Engineer: The target is an Lrp/AsnC ligand binding domain-containing protein from Aestuariivita, possibly just one domain of it. The site spans helix, strand and loop residues, and the binder is a nanobody.

Target: MTTCVFIQIRCKPGTTYKVAEDIALREIHSELYSTSGEYDLLMKLYIPEDQDVGKFINDELLGIPGIERSLTTITFKVF

Starting binder: EVQLVESGGGLVQAGGSLRLSCVASGINVENVGLAWYRQPPGNERDWVATINRVGTRYADSVKGRFTVSRDNAKNTLYLQMNSLEPEDTATYYCWDWRNPIWGQGTLVTVSS

Modelled complex:
């Protein structure tokens, strides 16, 4: 069983496409979009249910320069 | 339909080596990020290793002993396990981040 997670990412000015490229190279997302508003990118991914989501995100995203902050939304049920 | 089939597990003495295989269908292993997880008896699944276009990453517990690789011609992911320890005993699974379906896994038992 898996957990579907959405991550909104705010990037330093001018870095959004470089950050998106870095994320794309990791190949862990199912979808990745540029967005308007307070955040610059929206990522959808599936994480194994018994894996620590916070640790996973820190391990995979910590090395990407240009990320100022992120907001993780963990989902529980699909309707 | 995406399928990942693990094989190569078995019984091995401590200090020994094994190579696990994960044969993929419905995806191309060179175009997706892939990982190995393991589930020790009676425990949760633990991340072991990841391979993607950035490179490879390993859990601290296996660094220097395990190597993940892929053979694009055979559409297969490998995990080379050296210097095996009893703590490495687990069912090993390969994982596709875009198509999150667990296979049957392959059991590795390391005896002391």
């Amino acid at each position: 069983m898996t957990t579907c997670v959405f991550i909104q990412i705010r990037c330093k000015p001018g870095t959004t496409y470089k950050v998106a490229e870095d994320i794309a190279l990791r190949e862990i997302h199912s979808e990745l979009y540029s967005t308007s508003g307070e955040y610059d990118l929206l990522m959808k991914l599936y994480i194994p249910e018994d894996q620590d989501v916070g640790k996973f995100i820190n391990d995979e995203l910590l090395g990407i320069p240009g990320i100022e902050r992120s907001l993780t939304t963990i989902t529980f049920k699909v309707f | 339909e995406v399928q990942l089939v693990e094989s190569g597990g078995g019984l091995v003495q401590a200090g020994g080596s094994l190579r696990l295989s994960c044969v993929a269908s419905g995806i191309n292993v060179e175009n997706v990020g892939l990982a190995w997880y393991r589930q020790p008896p009676g425990n949760e699944r633990d991340w072991v290793a990841t391979i993607n276009r950035v490179g490879t990453r390993y859990a601290d517990s296996v660094k220097g002993r395990f190597t993940v690789s892929r053979d694009n011609a055979k559409n297969t992911l490998y995990l080379q396990m050296n210097s095996l320890e009893p703590e490495d005993t687990a069912t090993y699974y390969c994982w596709d981040w875009r198509n999150p379906i667990w296979g049957q896994g392959t059991l590795v038992t390391v005896s002391s």

How do they meet?

Analyst: Every structure here is computed, and each change in binding is a model's judgment of the interface rather than a measurement. Numbering runs sequentially along each chain, with no antibody scheme. The binder's CDR2 lies against target Leu25, Arg26 and Glu27 and reaches Glu60. CDR3 covers target Thr2, Ile28, Tyr46, Pro48 and Phe56, while the framework meets the loop from Pro48 to Gln51.

Engineer: The first step puts arginine in place of binder Glu30, which grazes target Glu27, and threonine in place of Trp95, which rests on target Thr2 and Pro48. Would you expect a stronger or weaker binder?

Analyst: Weaker, by prediction. The model cannot place this variant confidently. Losing the large CDR3 ring may matter, but this step cannot separate that from the charge reversal in CDR1.

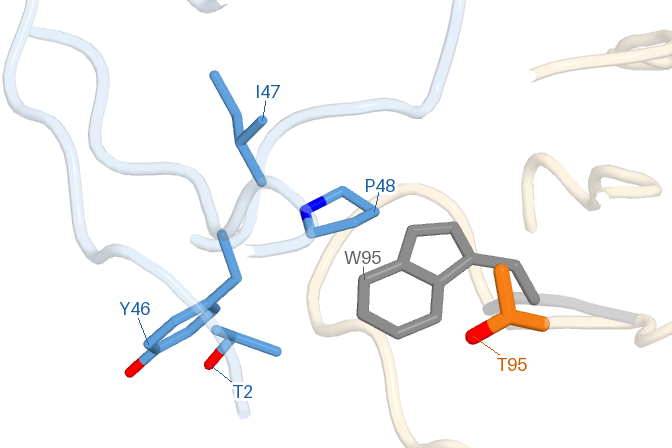
Threonine (orange) in place of Trp95 (gray), laid onto the earlier design's pose, with target Thr2, Tyr46, Ile47 and Pro48 in blue. The close-ups each come from a single predicted structure, whose polar contacts are dashed; the text follows the consensus of the predictions, so the two can differ.

Engineer: In CDR3, Arg98 hydrogen-bonds to the backbone of target His29. Is proline in its place likely to make the binder stickier?

Analyst: No, predicted binding is about unchanged. Proline only brushes target Glu27, His29, Ser30 and Tyr46, and binder Gly33 loses one bond to Glu27. The His29 bond appears dispensable here, but the starting design remains the current lead.

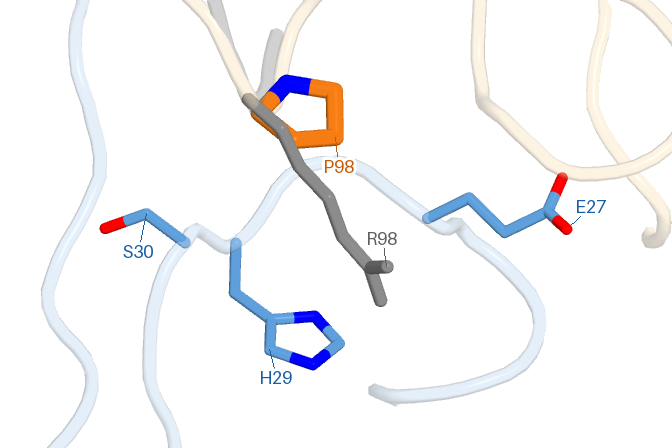
Proline in place of Arg98, with target Glu27, His29 and Ser30.

Engineer: Val54 in CDR2 sits against target Leu25 and Arg26. Would threonine in its place be preferred?

Analyst: No, neither is predicted to bind better. Threonine touches the same pair, probably because its branched shape resembles valine's. Binder Gly33 again gives up one bond to target Glu27.

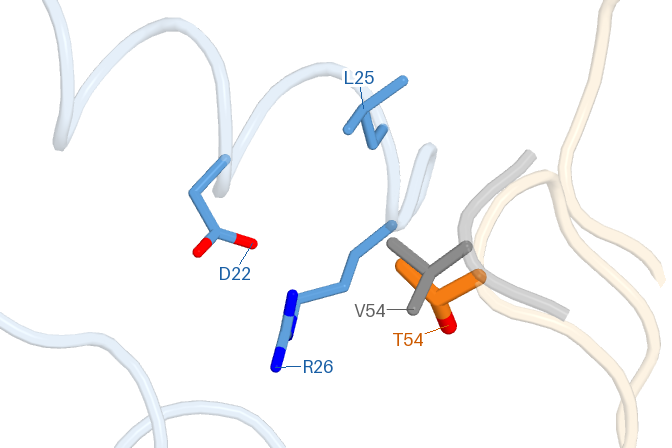
Threonine in place of Val54, with target Asp22, Leu25 and Arg26.

Engineer: Gly33 in CDR1 hydrogen-bonds through its backbone to target Glu27. With methionine in its place, how does the binder compare?

Analyst: It is predicted to bind worse than the current lead, and no reliable arrangement emerges. There may be too little room for a long side chain, though no contacts are available to confirm that.

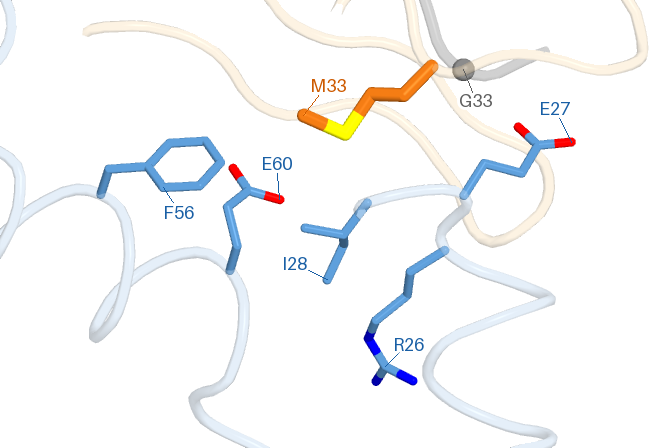
Methionine in place of Gly33, with target Arg26, Glu27, Ile28, Phe56 and Glu60.

Engineer: Next is glycine in place of binder Trp95, the ring against target Thr2 and Pro48. Stronger or weaker?

Analyst: Weaker in the prediction, with the binder's placement uncertain. This swap stands alone, so it suggests that the broad tryptophan surface helps seat the binder.

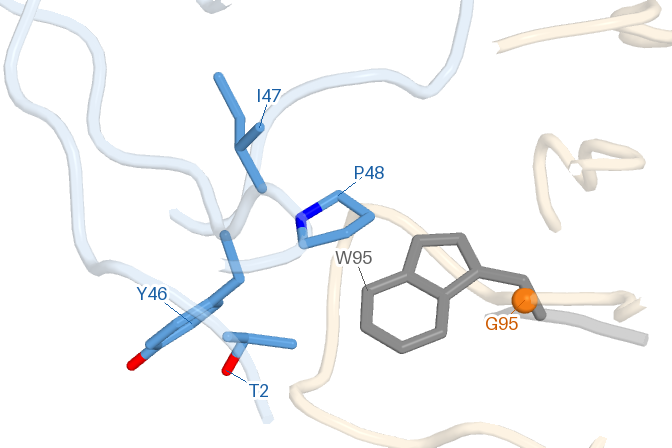
Glycine in place of Trp95, with target Thr2, Tyr46, Ile47 and Pro48.

Engineer: Trp97 in CDR3 lies on target Ile28 and Phe56. Is tyrosine in its place likely to be stickier?

Analyst: Yes, it is predicted to be far stickier, and this becomes the current lead. Tyrosine keeps both hydrophobic partners and also touches and hydrogen-bonds to target Glu60. A ring tipped with a hydroxyl seems to suit a greasy patch bordered by an acid.

The change spreads, so that bond may not be the whole reason. Binder Arg45 gains contacts with target Asp50 and Gln51, and binder Trp95 with target Tyr46. Binder Gly33 and Tyr37 lose their hydrogen bonds to target Glu27 and Gln51, respectively.

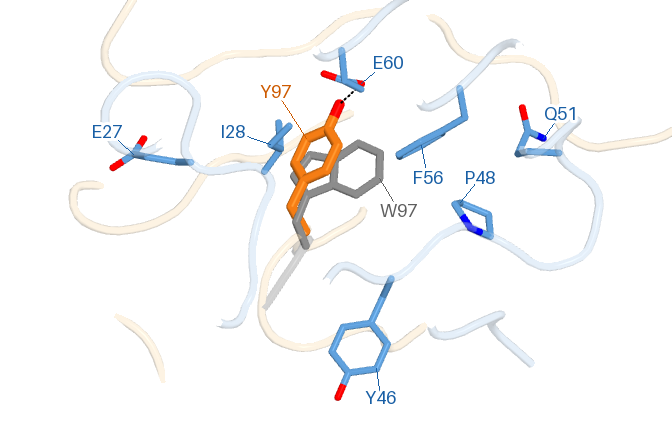
Tyrosine in place of Trp97, with target residues including Ile28, Phe56 and Glu60.

Engineer: Arg53 in CDR2 lies against target Leu25 and Glu27, bonds to both through its backbone, and forms a salt bridge with Glu27. Would lysine in its place be preferred?

Analyst: No, the two are predicted to bind about equally, so arginine stays. Lysine reproduces all those contacts, presumably because it too is long and positively charged.

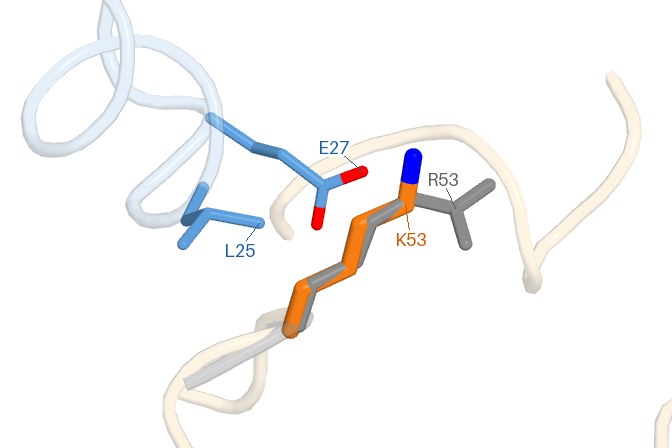
Lysine in place of Arg53, with target Leu25 and Glu27.

Engineer: Now take histidine in place of binder Arg53, the partner of target Glu27, together with tryptophan in place of Tyr97, which touches target Ile28, Phe56 and Glu60. How does that compare?

Analyst: Modelled binding is far worse. Histidine hydrogen-bonds to Glu27 without a salt bridge, while tryptophan picks up target Pro48 but loses Glu60. Binder Arg45 also loses its recently gained contacts. Undoing the tyrosine swap plausibly explains much of the drop, and histidine's share is unknown.

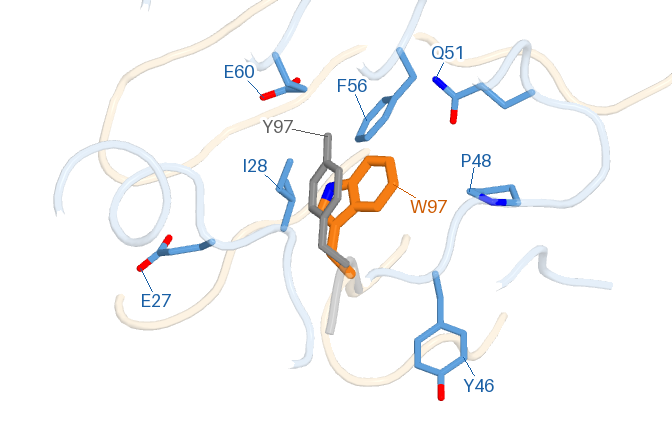
Tryptophan in place of Tyr97, with target residues including Ile28, Pro48, Phe56 and Glu60.

Engineer: Val32 in CDR1 only skims target Glu27. With threonine in its place, would you call the binder stronger or weaker?

Analyst: Neither, as predicted binding is comparable. Threonine is just as peripheral, so its hydroxyl apparently finds nothing useful to do. Valine stays.

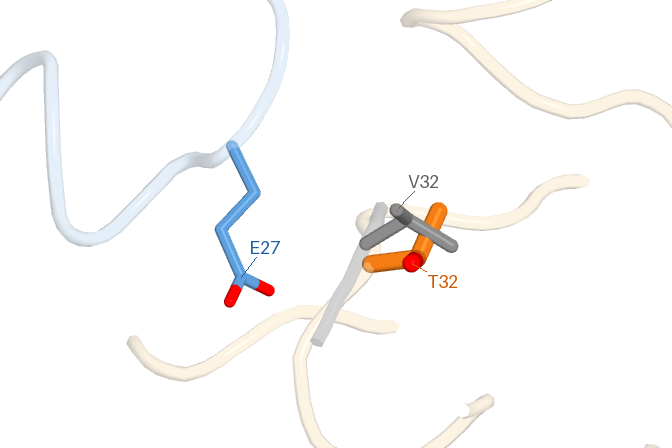
Threonine in place of Val32, with target Glu27.

Engineer: Its neighbour Asn31 also has little contact with target Glu27. Is proline in its place likely to make the binder stickier?

Analyst: No, it is expected to be far less sticky. Proline still only grazes Glu27, but binder Tyr97 loses its hold on target Glu60. Proline restricts the backbone and removes an amide hydrogen, so it may reshape CDR1 and disturb CDR3 indirectly.

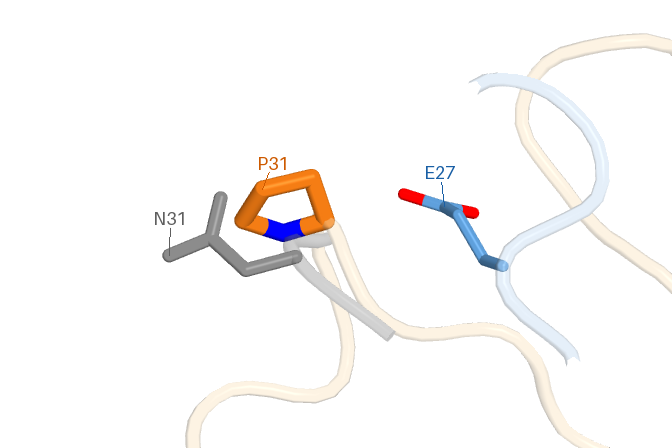
Proline in place of Asn31, with target Glu27.

Engineer: This step puts proline in place of binder Val32, at the fringe of target Glu27, and aspartate in place of Tyr97, which engages target Ile28, Phe56 and Glu60. Would it be preferred?

Analyst: No, the current lead is predicted to bind far better, and the variant has no dependable pose. Aspartate removes the ring and could repel Glu60, while proline could distort CDR1. Either or both may be responsible.

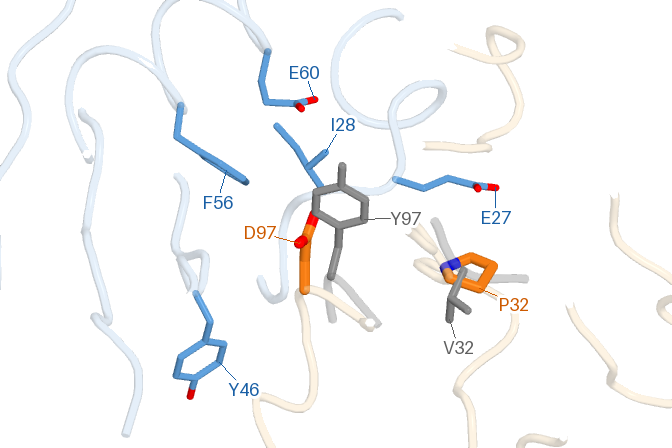
Aspartate in place of Tyr97 and proline in place of Val32, with target Glu27, Ile28, Tyr46, Phe56 and Glu60.

Engineer: Asn52 in CDR2 nestles against target Arg26 and Glu27 and hydrogen-bonds to the Arg26 backbone. How does leucine in its place compare?

Analyst: Computed binding is far worse. Leucine's side chain cannot make that bond and only brushes target Arg26, Ile28 and Glu60. Binder Arg53 loses its backbone bond to target Leu25, and binder Arg45 loses contacts with target Asp50 and Gln51, although CDR1 gains bonds to Glu27. The small polar asparagine probably keeps CDR2 aligned.

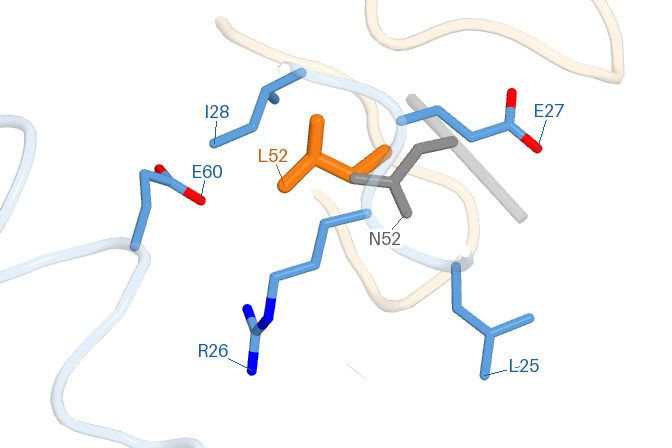
Leucine in place of Asn52, with target Leu25, Arg26, Glu27, Ile28 and Glu60.

Engineer: In the current lead, binder Arg98 leans on target Ser30. Would alanine in its place give a stronger or weaker binder?

Analyst: Weaker, the model predicts. Alanine scarcely reaches target His29, Ser30 and Tyr46. Lost packing may contribute, but proline is tolerated in the starting design with similarly light contact, so the contacts do not fully explain this.

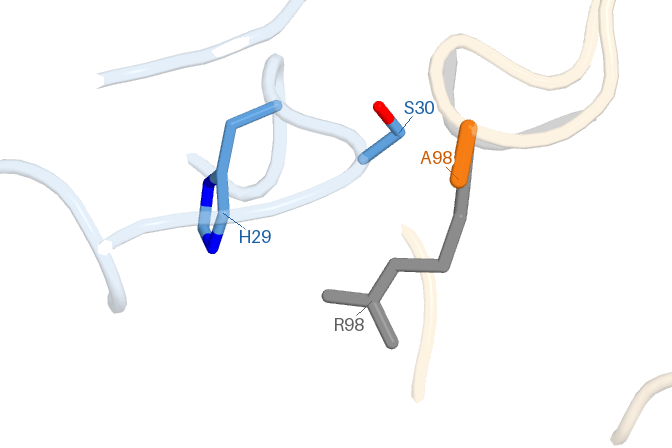
Alanine in place of Arg98, with target His29 and Ser30.

Engineer: Arg57 in CDR2 forms a salt bridge with target Glu60. Is lysine in its place likely to be stickier?

Analyst: No, it is predicted to be less sticky. The salt bridge survives, but binder Tyr97 loses contact with Glu60. At target Gln51, a bond from binder Tyr37 replaces one from Arg45. Arginine's broad, flat charged group may position Glu60 and its surroundings in a way lysine does not.

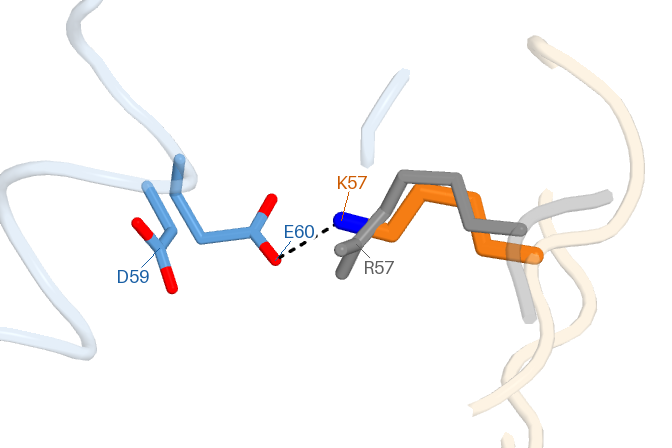
Lysine in place of Arg57, with target Asp59 and Glu60.

Engineer: Next come lysine in place of binder Arg53, against target Leu25 and Glu27, and alanine in place of Pro100, a CDR3 residue resting on target Thr2 and Tyr46. Would this variant be preferred?

Analyst: Yes, it is predicted to bind better, and both swaps enter the current lead. Lysine keeps arginine's contacts, while alanine touches only Tyr46. Binder Arg98 gains a backbone bond to target Ser30. The improvement comes despite binder Tyr97 losing target Glu60 and binder Glu44 approaching the like-charged target Asp50.

Since lysine alone makes little difference, alanine is the likelier cause, perhaps by relaxing CDR3, though the two could act together.

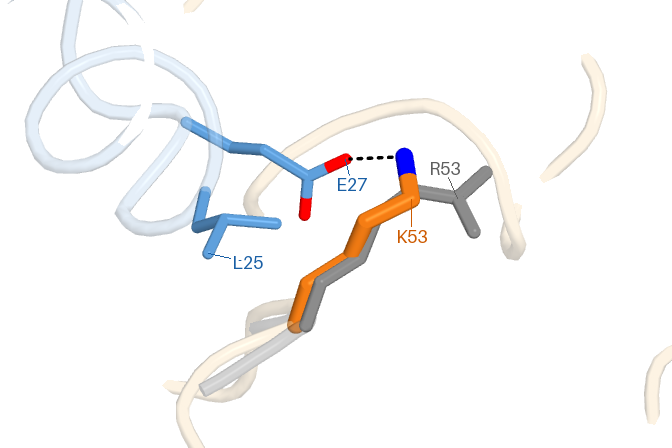
Lysine in place of Arg53, with target Leu25 and Glu27.

Engineer: Binder Ala100 now sits against target Tyr46. With glycine in its place, how does the binder compare?

Analyst: It is predicted to bind better and becomes the current lead. Glycine trades the Tyr46 packing for a backbone hydrogen bond to target Thr2. Binder Arg45 gains a salt bridge with target Asp50, Val54 a backbone bond with target Leu25, and Trp95 contact with target Ile47. Backbone freedom seems to matter more here than side-chain bulk.

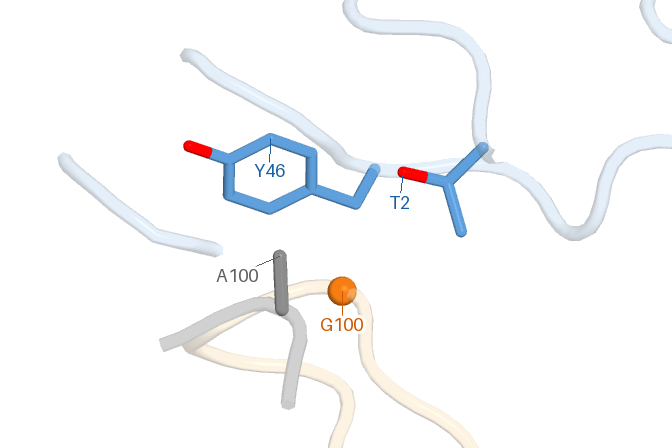
Glycine in place of Ala100, with target Thr2 and Tyr46.

Engineer: Which design comes out best overall?

Analyst: The one with lysine in place of Arg53, tyrosine in place of Trp97 and glycine in place of Pro100. It is predicted to bind far better than the start, with a confidently modelled interface in which Tyr97 again bonds to target Glu60.

Final binder: EVQLVESGGGLVQAGGSLRLSCVASGINVENVGLAWYRQPPGNERDWVATINKVGTRYADSVKGRFTVSRDNAKNTLYLQMNSLEPEDTATYYCWDYRNGIWGQGTLVTVSS

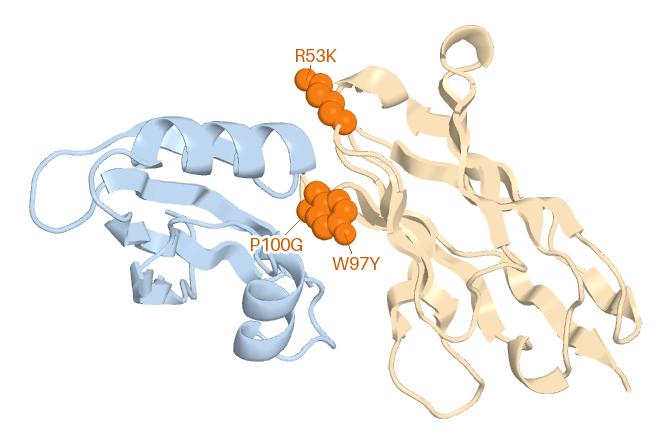
The whole final complex, with the target pale blue, the binder pale orange and side chains that differ from the start as orange spheres.

Engineer: What does this target want from a binder?

Analyst: The predictions favor an aromatic centre, with binder Trp95 on target Thr2 and Tyr46 through Pro48, and binder Tyr97 on target Ile28 and Phe56 within reach of Glu60. Around it they favor positive side chains facing the target's acids: lysine or arginine at binder position 53 for Glu27, arginine at 57 for Glu60, and, though never varied, Arg45 for Asp50.

They also favor asparagine at binder position 52 for bonding to the target backbone, and flexible glycine at 100. Positions 32 and 54 accept valine or threonine. The swaps to avoid, by prediction, are those that strip the ring from 95 or put proline at 31, methionine at 33, leucine at 52, lysine at 57 or alanine at 98.